User: Burying oily side chains can hold two proteins together, but burying unpaired charges is costly. How should an acid-rich minibinder meet a surface that offers both? The target is trafficking protein particle complex subunit 6B.

Target: MARPEMADEALFLLLHNEMVSGLYRAAEQGEGENGRCITKLENMGFRVGQGLIERFTKDTARFKDELDIMKFICKDFWTTVFKKQIDNLRTNHQGIYVLQDNKFRLLTQMSAGKQYLEYAPKYLAFTCGLIRGGLSNLGIKSIVTAEVSAMPACKFQVMIQKM

Starting binder: QDDFDELLDEIALEFLKANPDGAHLFFRLLAAFDAIARAAGDDDDDDDDDVEDYWREFFLRNPKIYEVLAENGSYDEFRREFKKFKSQ

Backbone model:
Amino acid sequence: MARPEMADEALFLLLHNEMVSGLYRAAEQGEGENGRCITKLENMGFRVGQGLIERFTKDTARFKDELDIMKFICKDFWTTVFKKQIDNLRTNHQGIYVLQDNKFRLLTQMSAGKQYLEYAPKYLAFTCGLIRGGLSNLGIKSIVTAEVSAMPACKFQVMIQKM
Amino acid sequence: QDDFDELLDEIALEFLKANPDGAHLFFRLLAAFDAIARAAGDDDDDDDDDVEDYWREFFLRNPKIYEVLAENGSYDEFRREFKKFKSQ
């Protein structure tokens, strides 16, 4: 076995593709709409993100503020999951953050045809859930949305919800 | 690396919950990984022990995946189908 770490990463990419494809096949059988599939993917990502953050922060010192948490998401969390950091983090300093990934791993496996314009939100939904779930475990409620900038670049908008 | 193994455990668990035939599909994915690894490594060692050792270590690193497959009888099915794959 030459590269177990590379094989494991390929497994992640394939599992994600099968989660997306499987849920949309079920929707085509009349079990739901596309919007419900996106919500299911987000909920699956939410549960995974909660579990990951709990483990990632077990031995970590307390975060100082909201920005510190978002930097952790962009650096340590992203590197663990996607093997790279977020390329650009922007904020209005009032609870809105934009995370830009210029070569997003889950989009690089898609065809370059025009179908990527239609299917790209499906491939971002799980990751939106990951971010929301991770933040939730840290006590932060958020709304996470995503858009494709130019394939395979994307942006994740995180809106922190004050209680 | 332990953090990435935990990611795989959590994703695999959610994948299996979401797919009615998830164990069989998971077997297909693992067999595809084995084929890719063999194609990338042009090793003259024809011993299947190296491949089986990889999957043994994989399941030791990913106990939640093993538990779900074992609970559903899928791990034994995986091993049988995998061995048939290797004998082709």

Expert: All structures and binding effects here come from computation, not measurement. The starting binder has no reliable predicted pose, and each candidate is compared with the running best.

User: I only have budget for mutations that improve binding. Does D3R/E6M/L7F/I11L qualify?

Expert: It does: predicted binding goes up, making this the running best. The binder's first helix now docks, with Phe7 against target Phe12, Val48, Leu52 and Val81, and Leu11 against target Phe12, Leu15, Met19 and Phe126. Binder Arg3 lies on target Phe56 and Thr80, and binder Met6 on target Arg55. Filling this oily patch probably helps, though no mutation can be credited alone.

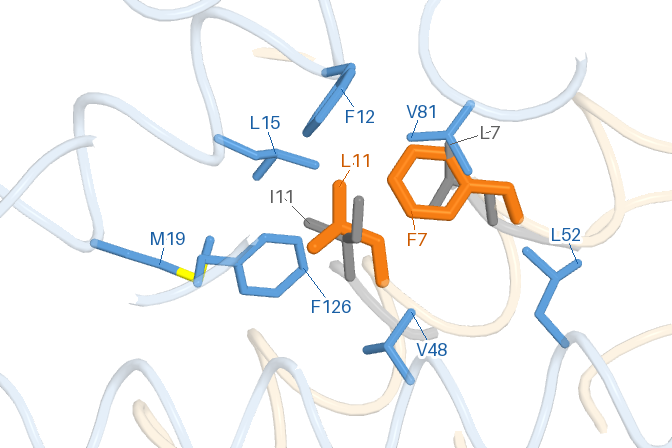
I11L and L7F near target Phe12, Leu15 and Val48, with old side chains gray, new ones orange and target residues blue. Dashes in these pictures mark polar contacts in a single prediction; the text goes by what most predictions agree on, which may be fewer bonds.

User: Could D5K/E10D/L11E/E14Y boost affinity?

Expert: No, it is predicted to reduce binding. No reliable pose remains. L11E puts a charge where leucine met oily side chains, while E14Y removes a salt bridge to target Arg47. Either could be costly.

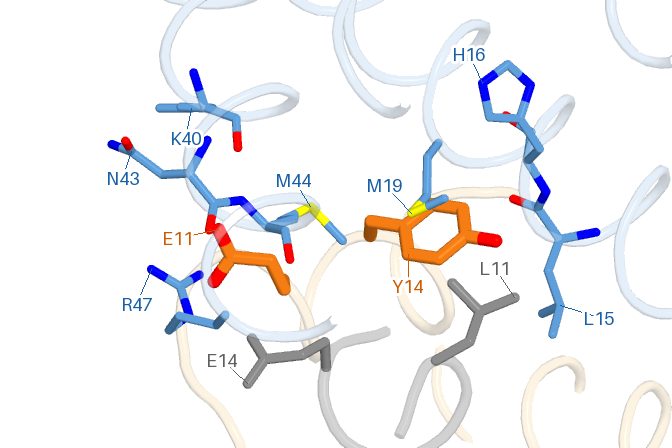
L11E and E14Y laid onto the earlier pose, near target Leu15, Met19 and Arg47.

User: After Q1V/L11F/F15H, does the binder attach better?

Expert: No, less well in the prediction. The pose becomes uncertain. Phenylalanine may be too bulky for binder position 11, and histidine is more polar than binder Phe15, which lay on target Leu15, Glu18 and Met19. Valine also cannot make binder Gln1's side-chain hydrogen bonds.

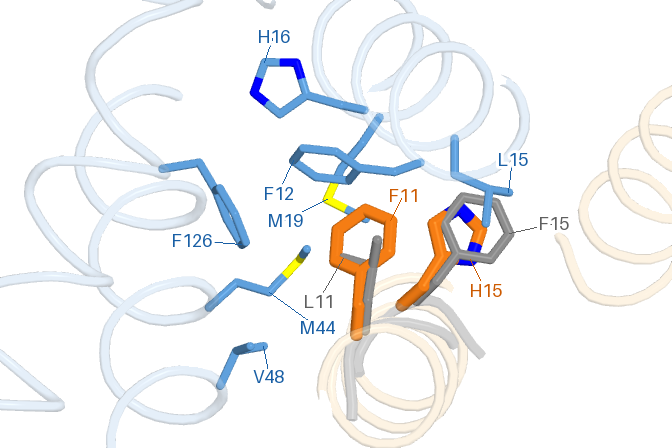
L11F and F15H near target Phe12, Leu15 and Met19.

User: Does D5H/L8A/D9P/L29F earn a place in the budget?

Expert: It doesn't; computed binding goes down. Docking is no longer dependable. Proline may disrupt the first helix, and it removes binder Asp9's salt bridge to target Arg55. L8A also trims a side chain that touched target Asp8 and Phe12.

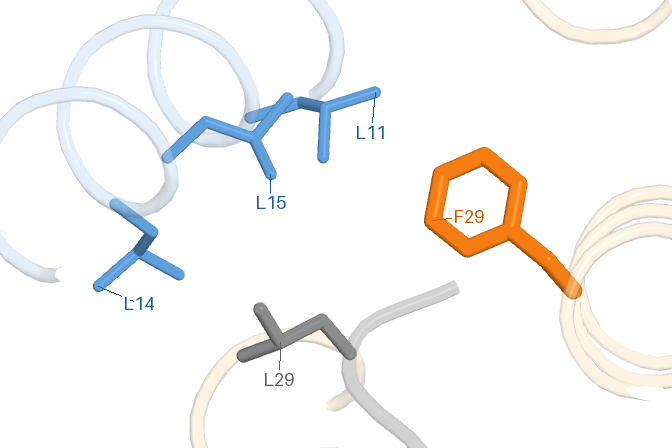
L29F laid onto the earlier pose, near target Leu11, Leu14 and Leu15.

User: Could F7L/E10I/E14K/Y54F strengthen binding?

Expert: No, the predicted loss is large. The model finds no settled pose. Binder Glu10 and Glu14 paired with target Arg55 and Arg47, so removing one charge and reversing the other is a plausible cause.

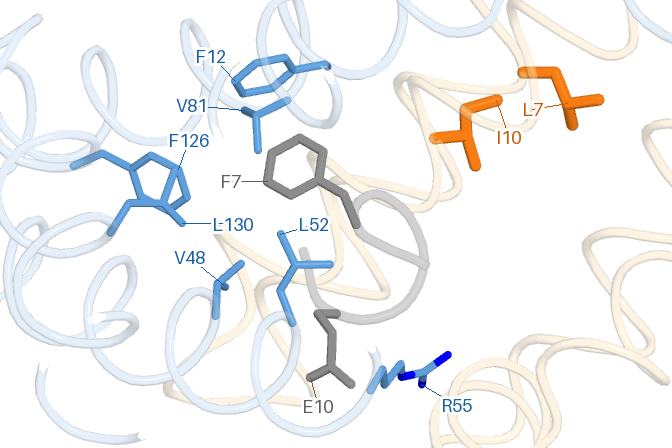
F7L and E10I laid onto the earlier pose, near target Phe12, Val48 and Arg55.

User: Does A37Y make it attach better?

Expert: No, about as before in the model, so it is not kept. Binder Ala37 had no consistent contact, and tyrosine only grazes target Arg3, apparently adding little.

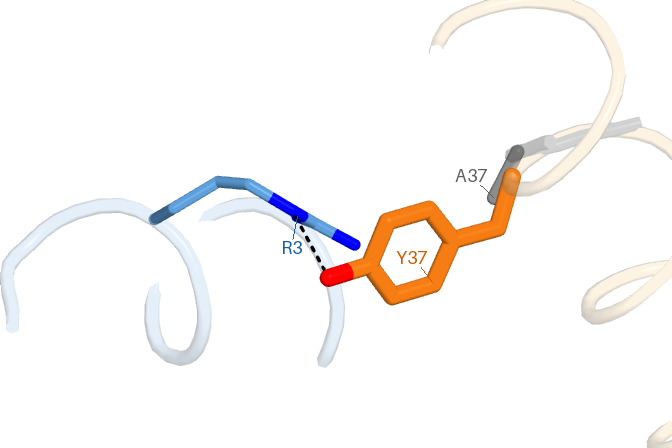
A37Y near target Arg3, with the old binder laid onto the new pose.

User: Does Q1K/F7I/L11V/D45F qualify?

Expert: It doesn't; predicted binding falls. There is no trustworthy pose. Isoleucine and valine are oily, but they are smaller than binder Phe7 and Leu11 respectively, and branch near the backbone, so they may fill the patch poorly.

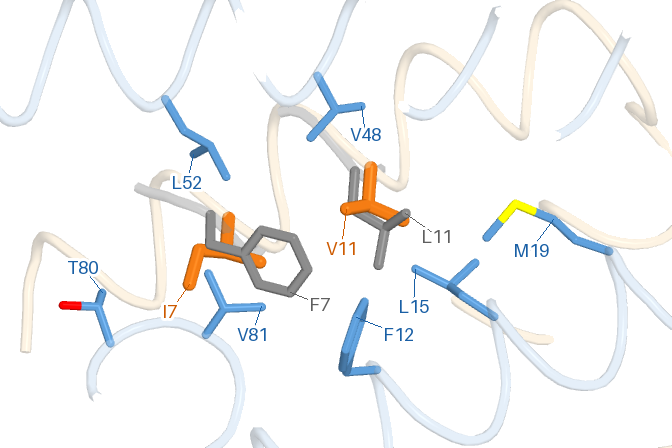
F7I and L11V near target Phe12, Leu15 and Val48.

User: Could F33A boost affinity?

Expert: Yes, predicted binding rises greatly, and this becomes the running best. In the binder's second helix, Phe33 touched target Ala10, Leu11 and Leu14; alanine sits against target Ala7, Ala10 and Leu11. Binder Phe4, Glu14 and Phe26 gain contacts with target Phe12, Met44 and Leu11, respectively. The ring probably kept the surfaces from settling together.

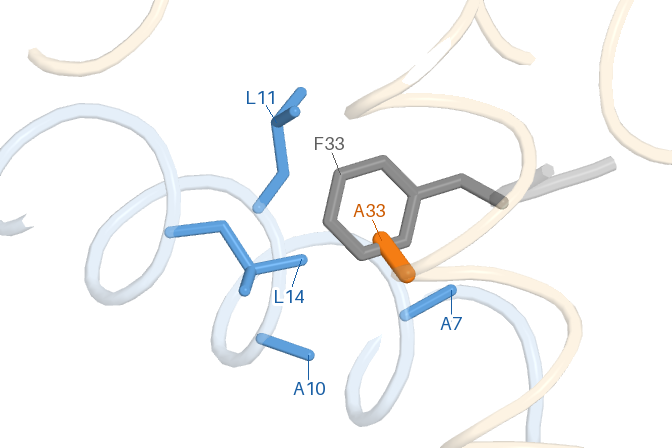
F33A near target Ala7, Ala10, Leu11 and Leu14.

User: Is attachment better after M6A/F7L/D34Y/Y54F?

Expert: No, it is predicted to be about as before, so the running best stays. Binder Leu7 still touches target Phe12, Leu52 and Val81, though not Val48 or Phe126. D34Y gives up a salt bridge to target Arg3, and Y54F a hydrogen bond to target Asp8. These contacts seem dispensable here, unless something offsets their loss.

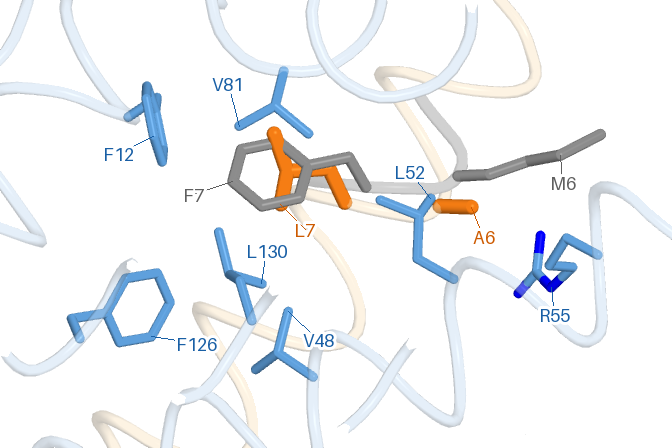
F7L and M6A near target Phe12, Leu52 and Arg55.

User: Is M6D/A37E/R38Q/D50E worth the budget?

Expert: It isn't; computed binding drops. Binder Asp6 and Glu37 form salt bridges to target Arg55 and Arg3, but D50E loses a salt bridge and a backbone hydrogen bond to that same Arg3. Binder Ile36 also leaves target Ala10. The new charge pairs may not repay these losses.

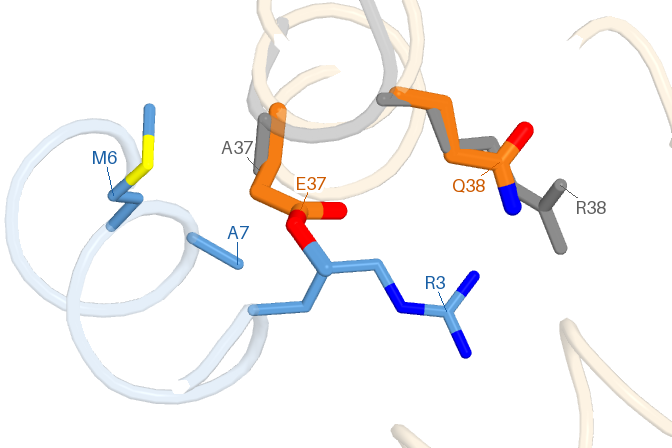
A37E and R38Q near target Arg3, Met6 and Ala7.

User: Could R3H/F26R/L29P raise affinity?

Expert: No, it is expected to reduce binding sharply. A dependable pose is lost. Binder Phe26 covered target Leu11 and Leu15, and binder Leu29 covered target Leu14, Leu15 and Glu18. A charge and a helix-breaking proline probably suit this surface badly, though R3H may contribute.

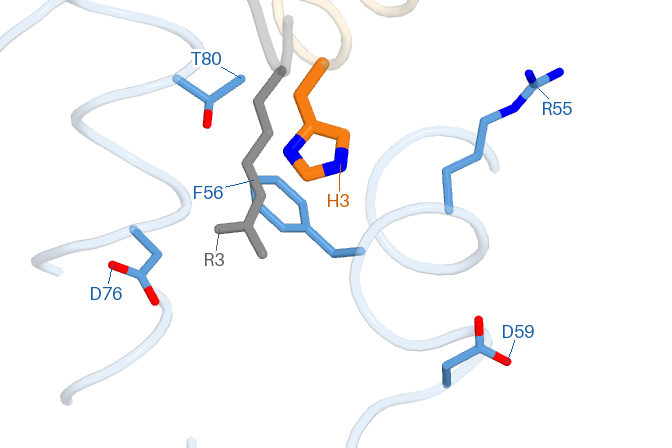
R3H near target Arg55, Phe56 and Thr80.

User: Does the binder attach better after D5S/L60S/K64L?

Expert: Yes, better in the prediction, and this is now the running best. D5S removes a negative charge near target Asp8, and K64L a positive one near target Arg55. None of the new side chains makes much contact, so relief of repulsion is a plausible reason. Binder Gln1 also gains a hydrogen bond to target Arg55, and binder Ile36 reaches target Leu14.

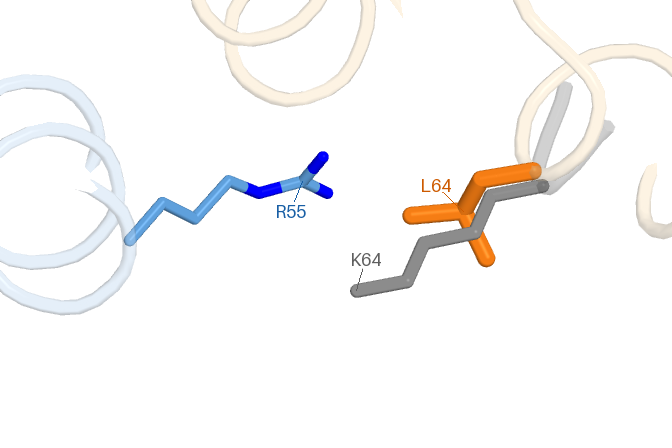
K64L near target Arg55.

User: Does M6L/F26Y/L30V/R61E make the cut?

Expert: It doesn't; predicted binding goes far down. R61E breaks a salt bridge to target Asp8, and binder Tyr26 keeps target Leu15 but loses target Leu11. Binder Gln1 and Asp9 also let go of target Arg55. The blame may be shared.

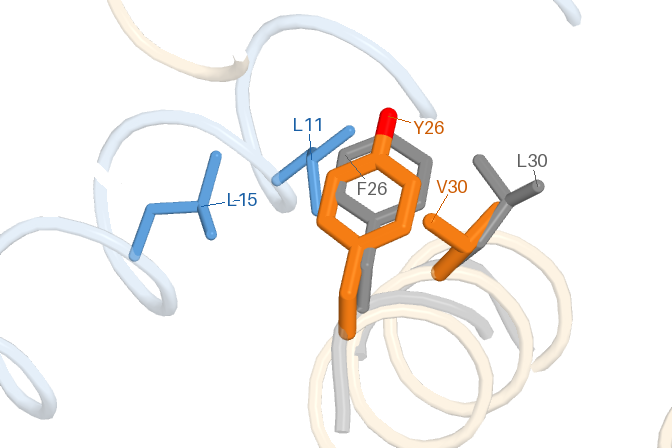
F26Y and L30V near target Leu11 and Leu15.

User: Could L25M boost binding?

Expert: No, computed binding stays about level, and leucine is kept. Both flexible, oily side chains rest on target Glu18, so the swap seems to change little.

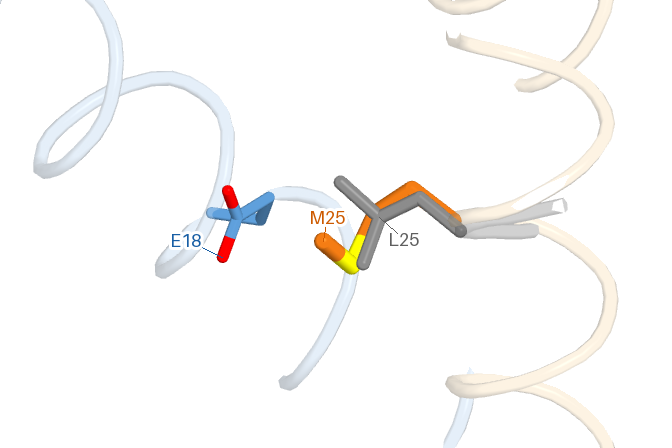
L25M near target Glu18.

User: Does L64P improve attachment?

Expert: No, it is modelled to attach less well. Binder Leu64 only brushed target Arg55, yet with proline, binder Asp9 stops packing against that arginine and binder Phe26 leaves target Leu11. Proline may distort the fourth helix and shift the fold.

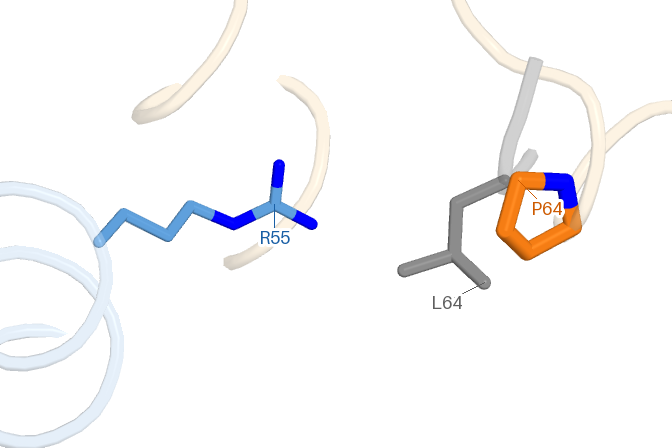
L64P near target Arg55.

User: Does L8K/E10D/F58W/R61K fit my budget?

Expert: It doesn't; predicted binding falls steeply. Binder Lys8 gains a salt bridge to target Asp8 but leaves target Phe12, while binder Lys61 loses arginine's bridge to that aspartate. Binder Trp58 loses target Leu11, and the shorter binder Asp10 keeps its bridge to target Arg55 but misses Gly51. Lost packing probably outweighs the new pairing.

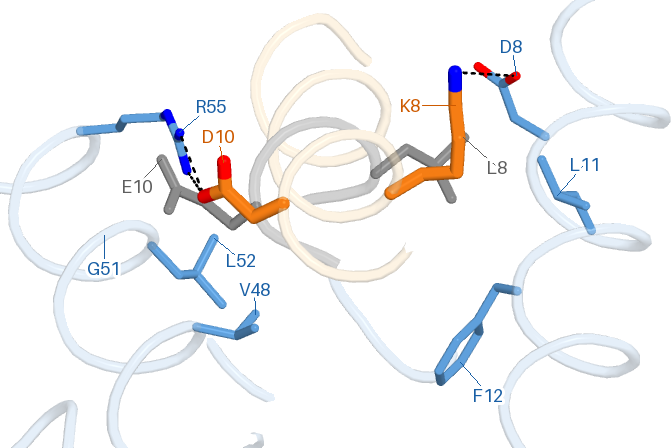
E10D and L8K near target Asp8, Phe12 and Arg55.

User: Could F4M/N19R/G41E increase affinity?

Expert: No, predicted binding is roughly level, so it is not kept. Binder Met4 retains target Asp8 and Lys83 but loses Glu9 and Phe12. Binder Arg19 hydrogen-bonds to the backbone of target Glu18, yet sits near the like-charged target Arg25. Binder Glu41 reaches target Arg3. Gains and losses appear to cancel.

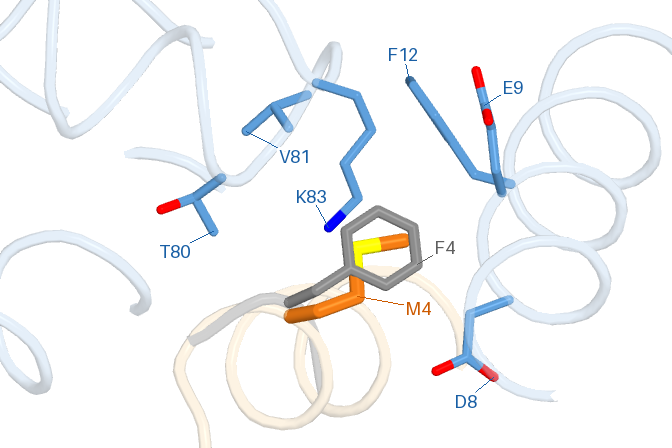
F4M near target Asp8, Glu9, Phe12 and Lys83.

User: Which design is best overall, and what does this target want?

Expert: The best combines D3R/E6M/L7F/I11L, F33A and D5S/L60S/K64L. It has a confident pose and far better predicted binding than the start.

Final binder: QDRFSMFLDELALEFLKANPDGAHLFFRLLAAADAIARAAGDDDDDDDDDVEDYWREFFSRNPLIYEVLAENGSYDEFRREFKKFKSQ

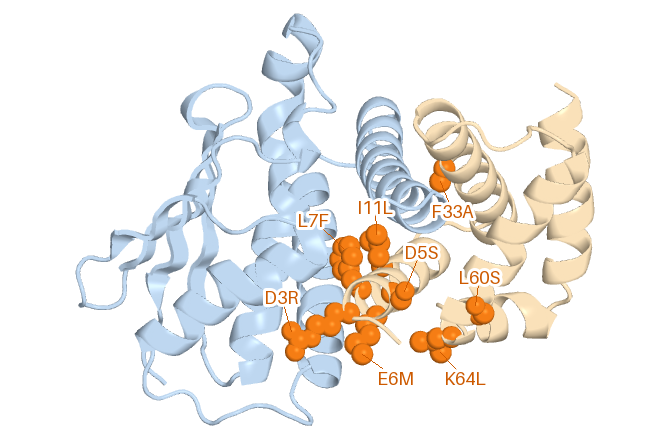
The whole final complex, with the target pale blue, the binder pale orange and side chains that differ from the start as orange spheres.

The predictions favor an oily center. Binder Phe7, Leu11 and Phe15 cover the patch around target Phe12, Leu15, Met19 and Val48. Position 7 can tolerate leucine in some settings, while every candidate replacing binder Leu11 loses its pose, always alongside other mutations. Binder Phe26, Leu29, Leu30 and Phe58 cover target Leu11, Leu14 and Leu15. The clearest single lesson is to keep binder position 33 small, facing target Ala7 and Ala10.

At the rim, the predictions favor complementary charges: binder Asp9 and Glu10 for target Arg55, binder Glu14 for target Arg47, and binder Arg61 for target Asp8, with neutral residues at binder positions 5 and 64. They argue against prolines in the helices, charges on the oily patches, and salt bridges bought at the cost of packing.